# Fitting an antibody to the helical surface of a RelE/ParE toxin

A surface that mixes small hydrophobic residues with long, charged side chains poses a double problem: a binder must cover the former closely while finding polar partners for the latter. Such is the largely helical site considered here, on a Parabacteroides type II toxin-antitoxin system toxin of the RelE/ParE family.

Target sequence: MNLIWHPLALDDLAQIIGYCRHNFGMQTAKRVRTKYRSDINLLKTQPYLGFVEPLLKDVGSLEYHSLIIDCTKVIYTIHPEYVYIHILWNCRRQPERLCSEIENRTFVSL

Starting antibody Fv: VH: QVQLQQWGAGLLKPSETLSLTCGVYGEGMRRYIWSWVRQPPGKRLEWIGEIFPGGIAFYHPSLKSRVTISLDMSKNQFSLNLTSVTAADTAVYFCARSHLMDLEGFDPWGQGTLVTVSS VL: DIQMTQSPSFVSASVGDRVTITCRASQGIGNDLAWYQQKPGKAPKLVIYAASNLQSGVPSRFSGSGSGTEFTLTISSLQPEDFATYYCQHEYDTISFGQGTKLEIK

Computed backbone of the complex, before any changes:
């Protein structure tokens, strides 16, 4: 399966990598980049690797899954030909805000 | 294919501010890191800095006090400002793209802009 | 700071020759190394990334090898269009370039 990224999910990823480089240096940022790439790419062949996200069970008609990488939830949905990545969510943020953030992001179906 | 085209003034006096803009064509900017590199006449390439899609920038330590890189997603552009220029800042300035997730080097590059700082 | 030293600084060679250019890092950089070709008045062009991966559209006569502190770019059979200056570049701790190797026709 292909991975499709919501534009704001790419912004989330860039913030994670940039934060790591700013606070912990280039080598830490490269390790984080490698881990995120490796773990997220598993969804291409193992889309059910993440768990069904209980915080989003009542949001719209989609079944949201969550893959945890360090302190980040990768929120995604599974479609016949692709996996769609909606948001990279910091686990330290208030969980109530996740629903509103997902609802504010326009899903672009292929 | 992503293409980079750059523009800005090429002749400056000492103490002026260098200002260059790079336009990105063919794809959006979010998967990539956007960089500025310069080459003084007959010398090696020097990395100036880069900006991430979220607006976080990183600069070469020797230039950090004088350099600002900015990103405008709505125009698909990023820019370089270098303050208080001297003759040592005379160079060809290039914009370039690198990858957010992959170790793939700089590709593509802009066409280059010769900036001359008069003495 | 990590210093990148290229050798030789200058190569005079004929079409058909095998040419090897070396880049040495002052400390280990894993495989965080790229090679660029630059012709006069033009922007650099990526040839090799991650030490050994050939960029799309680059002829197979180009190859890269090495890891850690010593890296090589090899052109197996030199062609007229290969005469240029070649730069190595790392991004291990900062981003910096070697001083270049100018490859000229003999």
């Amino acid at each position: 399966m292909n991975l499709i990224w919501h534009p704001l999910a790419l912004d989330d990823l860039a913030q994670i990598i940039g934060y790591c480089r700013h606070n912990f240096g280039m080598q830490t940022a490269k390790r984080v980049r490698t881990k995120y790439r490796s773990d997220i790419n598993l969804l291409k062949t193992q889309p059910y690797l993440g768990f069904v996200e209980p915080l989003l069970k009542d949001v719209g008609s989609l079944e949201y899954h969550s893959l945890i990488i360090d302190c980040t939830k990768v929120i995604y949905t599974i479609h016949p030909e692709y996996v769609y990545i909606h948001i990279l969510w910091n686990c330290r943020r208030q969980p109530e805000r996740l629903c509103s953030e997902i609802e504010n992001r326009t899903f672009v179906s292929l | 294919q992503v293409q980079l085209q750059q523009w800005g003034a090429g002749l400056l006096k000492p103490s002026e501010t260098l200002s260059l803009t790079c336009g990105v064509y063919g794809e959006g900017m979010r998967r990539y890191i956007w960089s500025w590199v310069r080459q003084p006449p007959g010398k090696r390439l020097e990395w100036i800095g880069e900006i991430f899609p979220g607006g976080i920038a990183f600069y070469h330590p020797s230039l950090k006090s004088r350099v600002t890189i900015s990103l405008d997603m709505s125009k698909n552009q990023f820019s370089l400002n270098l303050t208080s220029v001297t003759a040592a800042d005379t160079a060809v300035y290039f914009c370039a793209r690198s990858h957010l997730m992959d170790l793939e080097g700089f590709d593509p590059w802009g066409q280059g802009t010769l900036v001359t700082v008069s003495s | 700071d990590i210093q990148m030293t290229q050798s030789p600084s200058f190569v005079s060679a004929s079409v058909g020759d095998r040419v090897t250019i070396t880049c040495r890092a002052s400390q280990g950089i894993g495989n965080d190394l790229a090679w660029y070709q630059q012709k006069p008045g033009k922007a650099p062009k990526l040839v090799i990334y991650a030490a050994s991966n050939l960029q799309s559209g680059v002829p197979s006569r180009f190859s890269g090898s090495g890891s850690g502190t010593e890296f090589t770019l090899t052109i197996s059979s030199l062609q007229p269009e290969d005469f240029a200056t070649y730069y190595c570049q790392h991004e291990y701790d900062t981003i910096s370039f070697g001083q270049g190797t100018k490859l000229e026709i003999k």

Structures and changes in binding alike come from computation, not measurement. H: and L: mark the antibody's heavy and light chains, each numbered sequentially; unprefixed residues belong to the target. Each variant is built on the incumbent, the best design so far.

## H:E50Q + H:L100V + H:D102Q + L:D32T

In terms of predicted binding, this variant is a large step backward from the incumbent. No reliable pose emerges. H:E50, H:D102 and L:D32 form salt bridges with R21, R37 and K30, respectively, and all become neutral, while H:L100, against L13, A14 and I17, is shortened. Lost charge pairing is a plausible but unisolated cause.

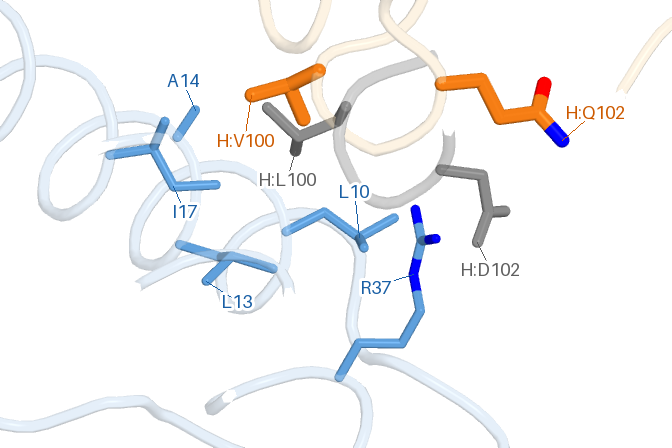
H:L100V and H:D102Q near L13, A14, I17 and R37, with old side chains gray, new ones orange and target residues blue. Each close-up shows one of several predicted models, with close polar atoms joined by dashes; the text follows the consensus of the predictions, so the two can differ.

## H:R30K + L:E91L

As for this pair, the binder is expected to bind much worse. Its placement becomes uncertain. H:R30, in CDR-H1, lies against P7 and L10 and pairs with D11; lysine keeps the charge but lacks the broad guanidinium group. Leucine removes the acid at L:91, beside K30. Either change could be responsible.

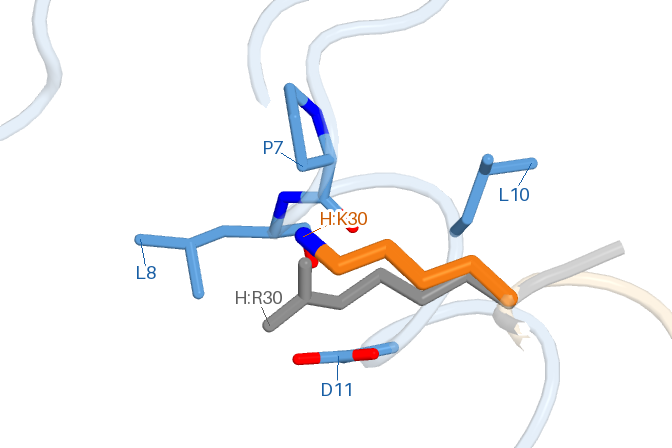
H:R30K laid onto the earlier pose, near P7, L10 and D11.

## H:G54Y + H:L100I + H:M101D + L:D93M

The modelled outcome of these mutations is a heavy loss of engagement. No dependable complex results. H:G54 and L:D93 have little or no target contact to lose, whereas H:M101 rests against L13 and R37. Placing an acid there, while reshaping H:L100, may spoil the hydrophobic fit of CDR-H3.

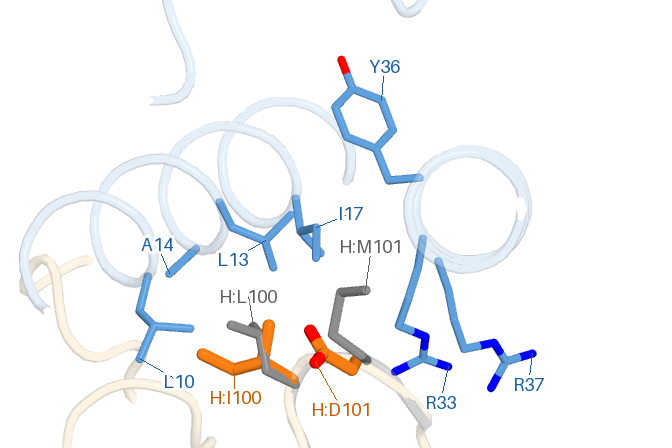
H:L100I and H:M101D overlaid on the earlier pose, near L13, I17 and R37.

## H:R30G

The predicted effect of H:R30G is strongly unfavorable. The pose is no longer well defined. Glycine gives up both the D11 salt bridge and the side-chain contact with P7 and L10, suggesting that the incumbent depends on this arginine.

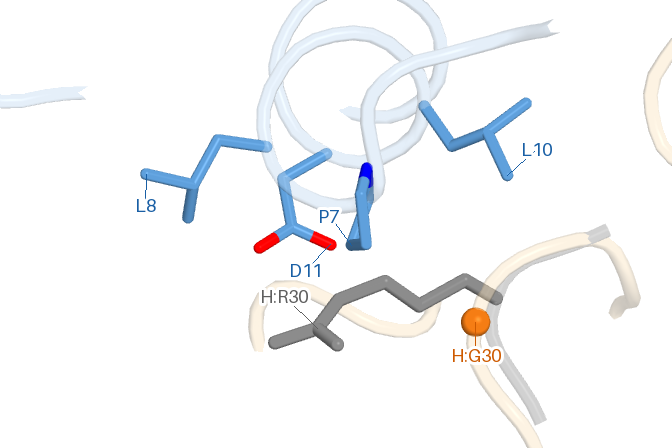
H:R30G placed on the earlier pose, beside P7, L10 and D11.

## L:G30K

Once L:G30K is made, the binder is predicted to grip more tightly than the incumbent. The CDR-L1 glycine has no lasting contact, whereas lysine reaches far enough to graze Q27. Its amine could suit that amide, though so faint a contact explains little. The mutation is carried forward.

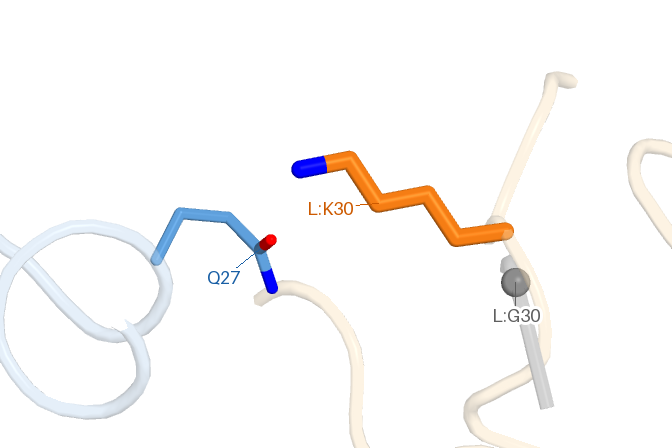
L:G30K beside Q27.

## H:R30S

For computed binding, H:R30S falls far behind the incumbent. The complex cannot be placed with confidence. Serine can hydrogen-bond, but it is short and uncharged, and apparently cannot replace arginine against P7, L10 and D11 here.

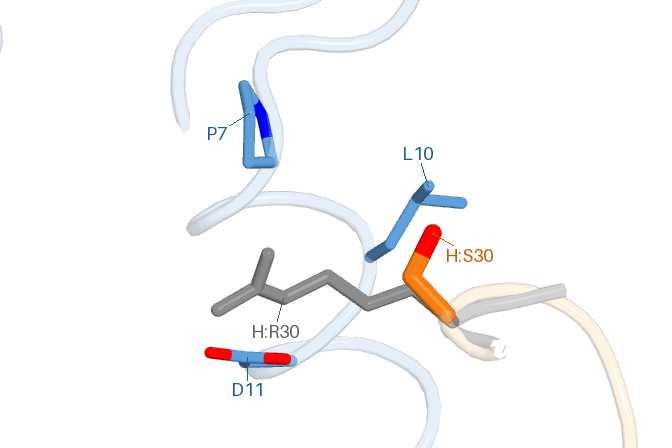
H:R30S superimposed on the earlier pose, near P7, L10 and D11.

## H:F52I

With H:F52I, the binder ends up binding far worse in the model. The CDR-H2 phenylalanine covers I17 and G18; isoleucine meets A14 instead. The pose shifts, parting H:R30 from L10 and H:P53 from A14 and breaking the backbone hydrogen bond between L:E91 and K30. A flat ring probably suits the surface exposed at glycine better than a branched chain.

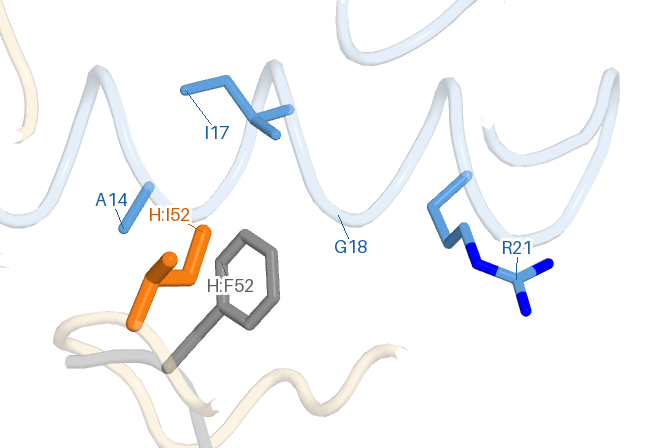
H:F52I among A14, I17, G18 and R21.

## H:R30A

The outcome of H:R30A is a large predicted loss. No trustworthy pose remains. A methyl group offers D11 no partner and has little reach toward P7 and L10, which likely explains why alanine fares like glycine.

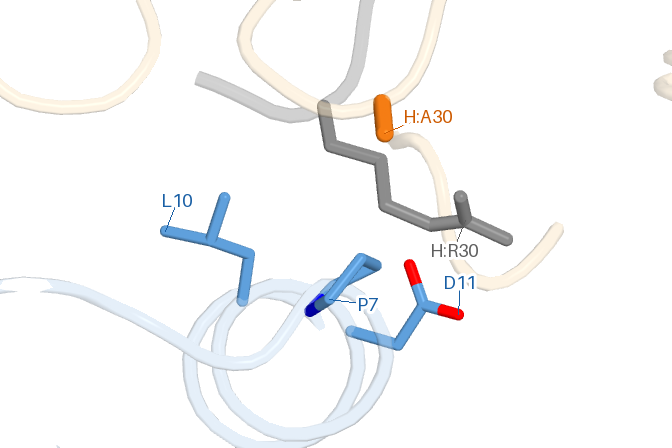
H:R30A near P7, L10 and D11.

## L:E91D

The computed effect of L:E91D is favorable. The CDR-L3 glutamate touches K30 and makes a backbone hydrogen bond to it; aspartate keeps that bond and adds a salt bridge. The shorter chain seems to position the same charge better. This variant becomes the incumbent.

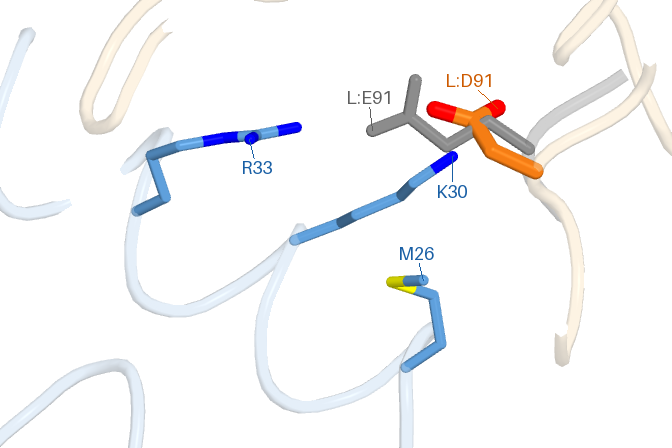
L:E91D with M26, K30 and R33.

## H:R31A + H:D102Y

With these mutations made, the binder is expected to hold the target more tightly. Alanine at H:31 only brushes L10, which the arginine lay against. H:D102 has by now drifted to marginal contact with R33 and R37; tyrosine rests against R37 and forms a backbone hydrogen bond to R33.

The backbones of H:99 and H:100 also bond to R33, and H:L103 gains contact with K30, although H:M101 loses its hydrogen bond to R37. An aromatic ring suits an arginine neighbor, but neither mutation is tested alone. Both are kept.

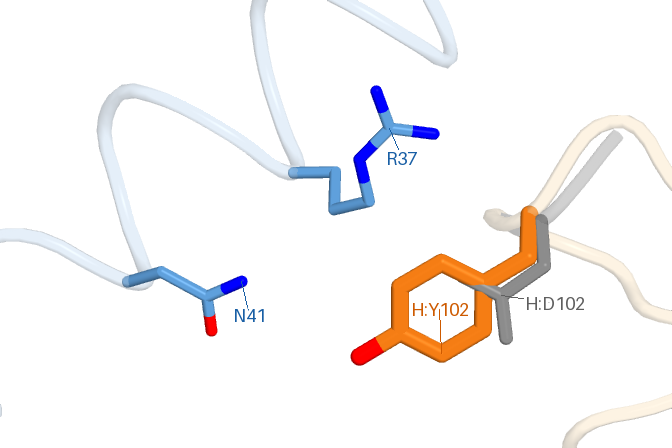
H:D102Y near R37 and N41.

## H:R30S

In terms of predicted binding, H:R30S is a major setback for this incumbent too. Serine retains contact with L10 but loses P7 and the D11 salt bridge, apparently without compensation.

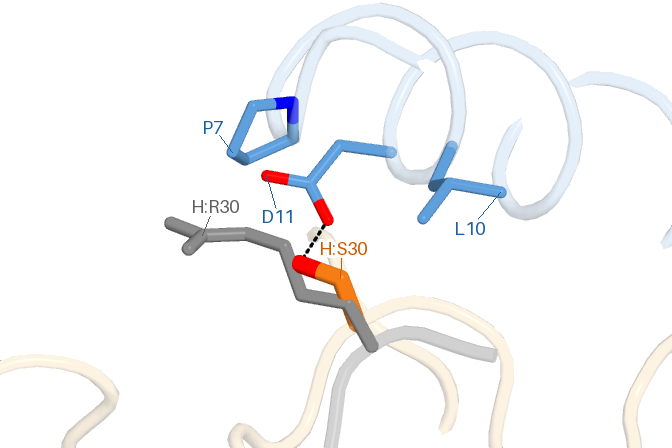
H:R30S beside P7, L10 and D11.

## H:L100K + H:L103D + L:D91E + L:Y92F

As for this combination, modelled binding is much worse. The pose is unresolved. Lysine brings charge to the hydrophobic L13, A14 and I17 patch, and L:D91E reverses an earlier gain. H:L103D puts an acid by K30 and R33, while L:Y92F removes a hydroxyl near Q27. The first two are likely liabilities, but the effects cannot be separated.

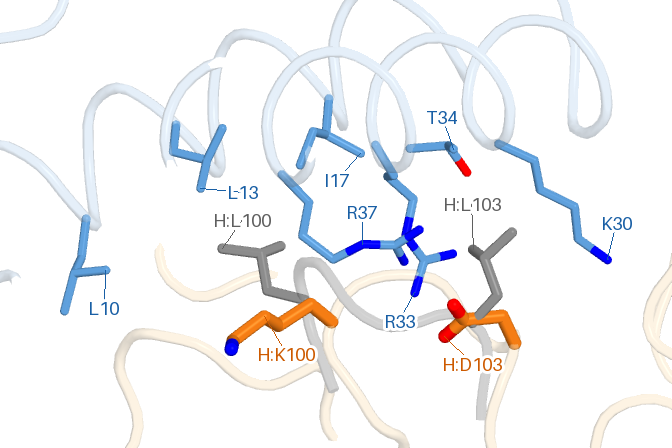
H:L100K and H:L103D laid onto the earlier pose, near L13, I17, K30 and R33.

## H:L100W + L:K30L + L:D32Q + L:D91W

The predicted result for target engagement is a steep loss. No credible placement is found. The light chain gives up both salt bridges to target K30, along with the hydrogen bond that L:K30 now makes to Q27. Tryptophan may also crowd the patch occupied by H:L100.

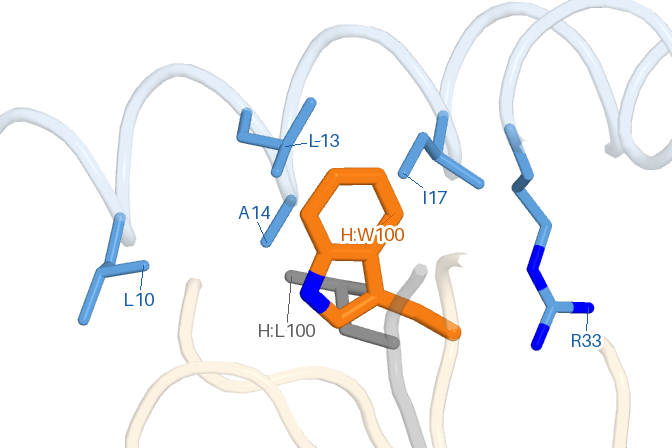
H:L100W overlaid on the earlier pose, near L13, A14, I17 and R33.

## H:I56T + H:F58Y + L:D32G + L:Y92R

The expected effect of this set is highly unfavorable. The binding geometry is uncertain. H:I56 and H:F58, both over G18, become more polar. L:D32G removes a partner for K30 and Q27, and L:Y92R swaps the ring against Q27 for a positive charge. Any of these could contribute.

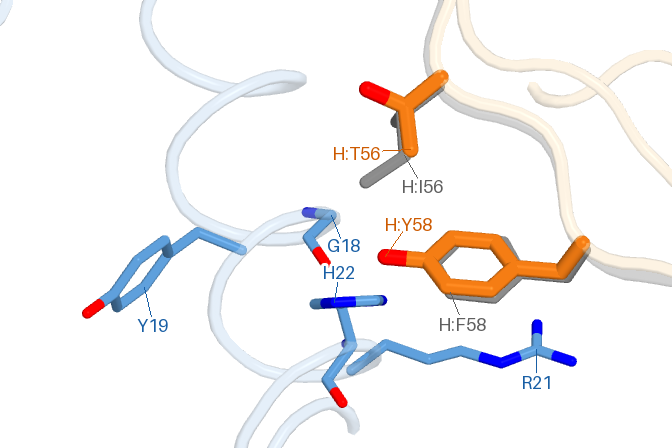
H:F58Y and H:I56T placed on the earlier pose, near G18, Y19, R21 and H22.

## H:A57T

Once H:A57T is made, the predicted grip is about as tight as the incumbent's. Neither side chain makes sustained contact with the target, consistent with the neutral result. Alanine stays.

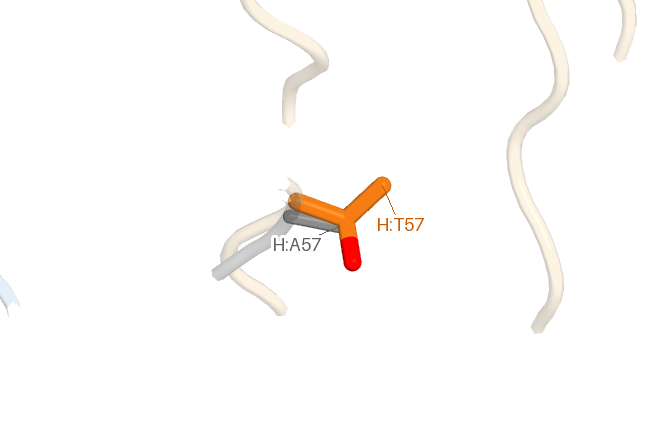
H:A57T, with no target residue close enough to be drawn.

## H:R30S + H:A31G + H:F58L + H:L103D

In terms of predicted binding, this variant improves on the incumbent. In place of arginine's salt bridge, serine now hydrogen-bonds to D11 and the P7 backbone while touching P7 and L10. H:G31, like alanine, only skims L10. H:L58 keeps R21 and H22 but leaves G18. H:D103 turns leucine's contacts with K30 and R33 into salt bridges.

Elsewhere, H:F52 gains R21, H:P53 gains D11 and H:I56 gains Y19, while the backbone bonds from H:99 and H:100 to R33 and the side-chain contact of H:M101 with R37 disappear. The neighboring glycine may let serine settle, or the new salt bridges may offset its cost; no variant isolates either. All four mutations are retained.

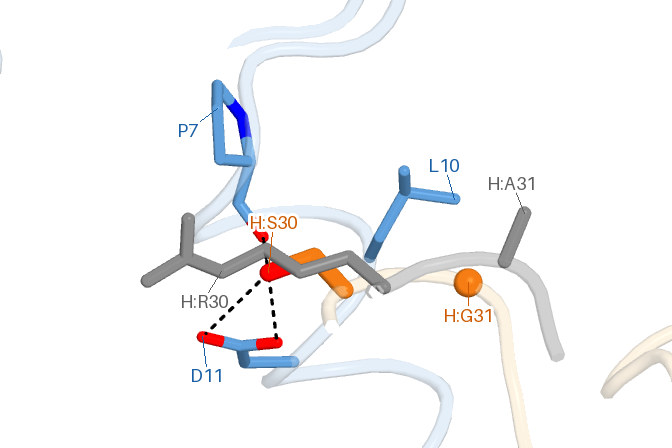
H:R30S and H:A31G beside P7, L10 and D11.

## What the target asks of a binder

The best design combines H:R30S + H:R31G + H:F58L + H:D102Y + H:L103D + L:G30K + L:E91D. It has a confidently modelled interface and is predicted to bind far better than the starting antibody.

Final sequence: VH: QVQLQQWGAGLLKPSETLSLTCGVYGEGMSGYIWSWVRQPPGKRLEWIGEIFPGGIALYHPSLKSRVTISLDMSKNQFSLNLTSVTAADTAVYFCARSHLMYDEGFDPWGQGTLVTVSS VL: DIQMTQSPSFVSASVGDRVTITCRASQGIKNDLAWYQQKPGKAPKLVIYAASNLQSGVPSRFSGSGSGTEFTLTISSLQPEDFATYYCQHDYDTISFGQGTKLEIK

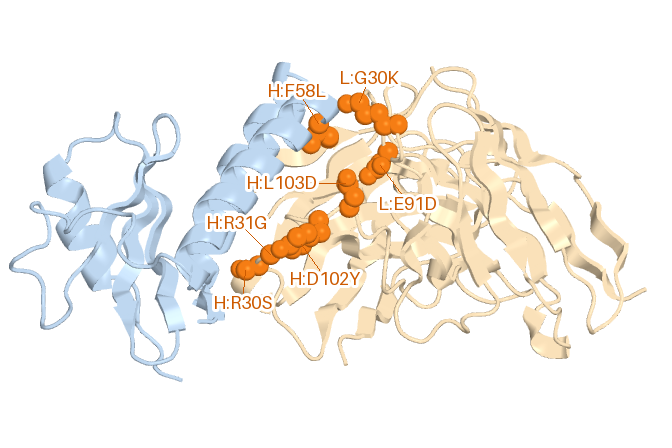
The final complex, with target pale blue, binder pale orange and side chains that differ from the start as orange spheres.

The predictions favor a hydrophobic center: a flat ring at H:52 over A14, I17 and G18, with H:L100 and H:M101 against L13. Every variant replacing H:L100 fares badly, though always alongside other mutations.

Around that center, they favor acids facing basic residues: H:E50 at R21, L:D32 and the short L:D91 at K30, and H:D103 between K30 and R33. Tyrosine at H:102 suits R37, while L:K30 and L:Y92 engage Q27.

Near P7 and D11, they favor a hydrogen-bond donor at H:30: arginine, or serine only with its accompanying mutations. They weigh against shrinking that arginine on its own, exchanging the H:52 ring for isoleucine, and combinations that strip away the acids facing K30.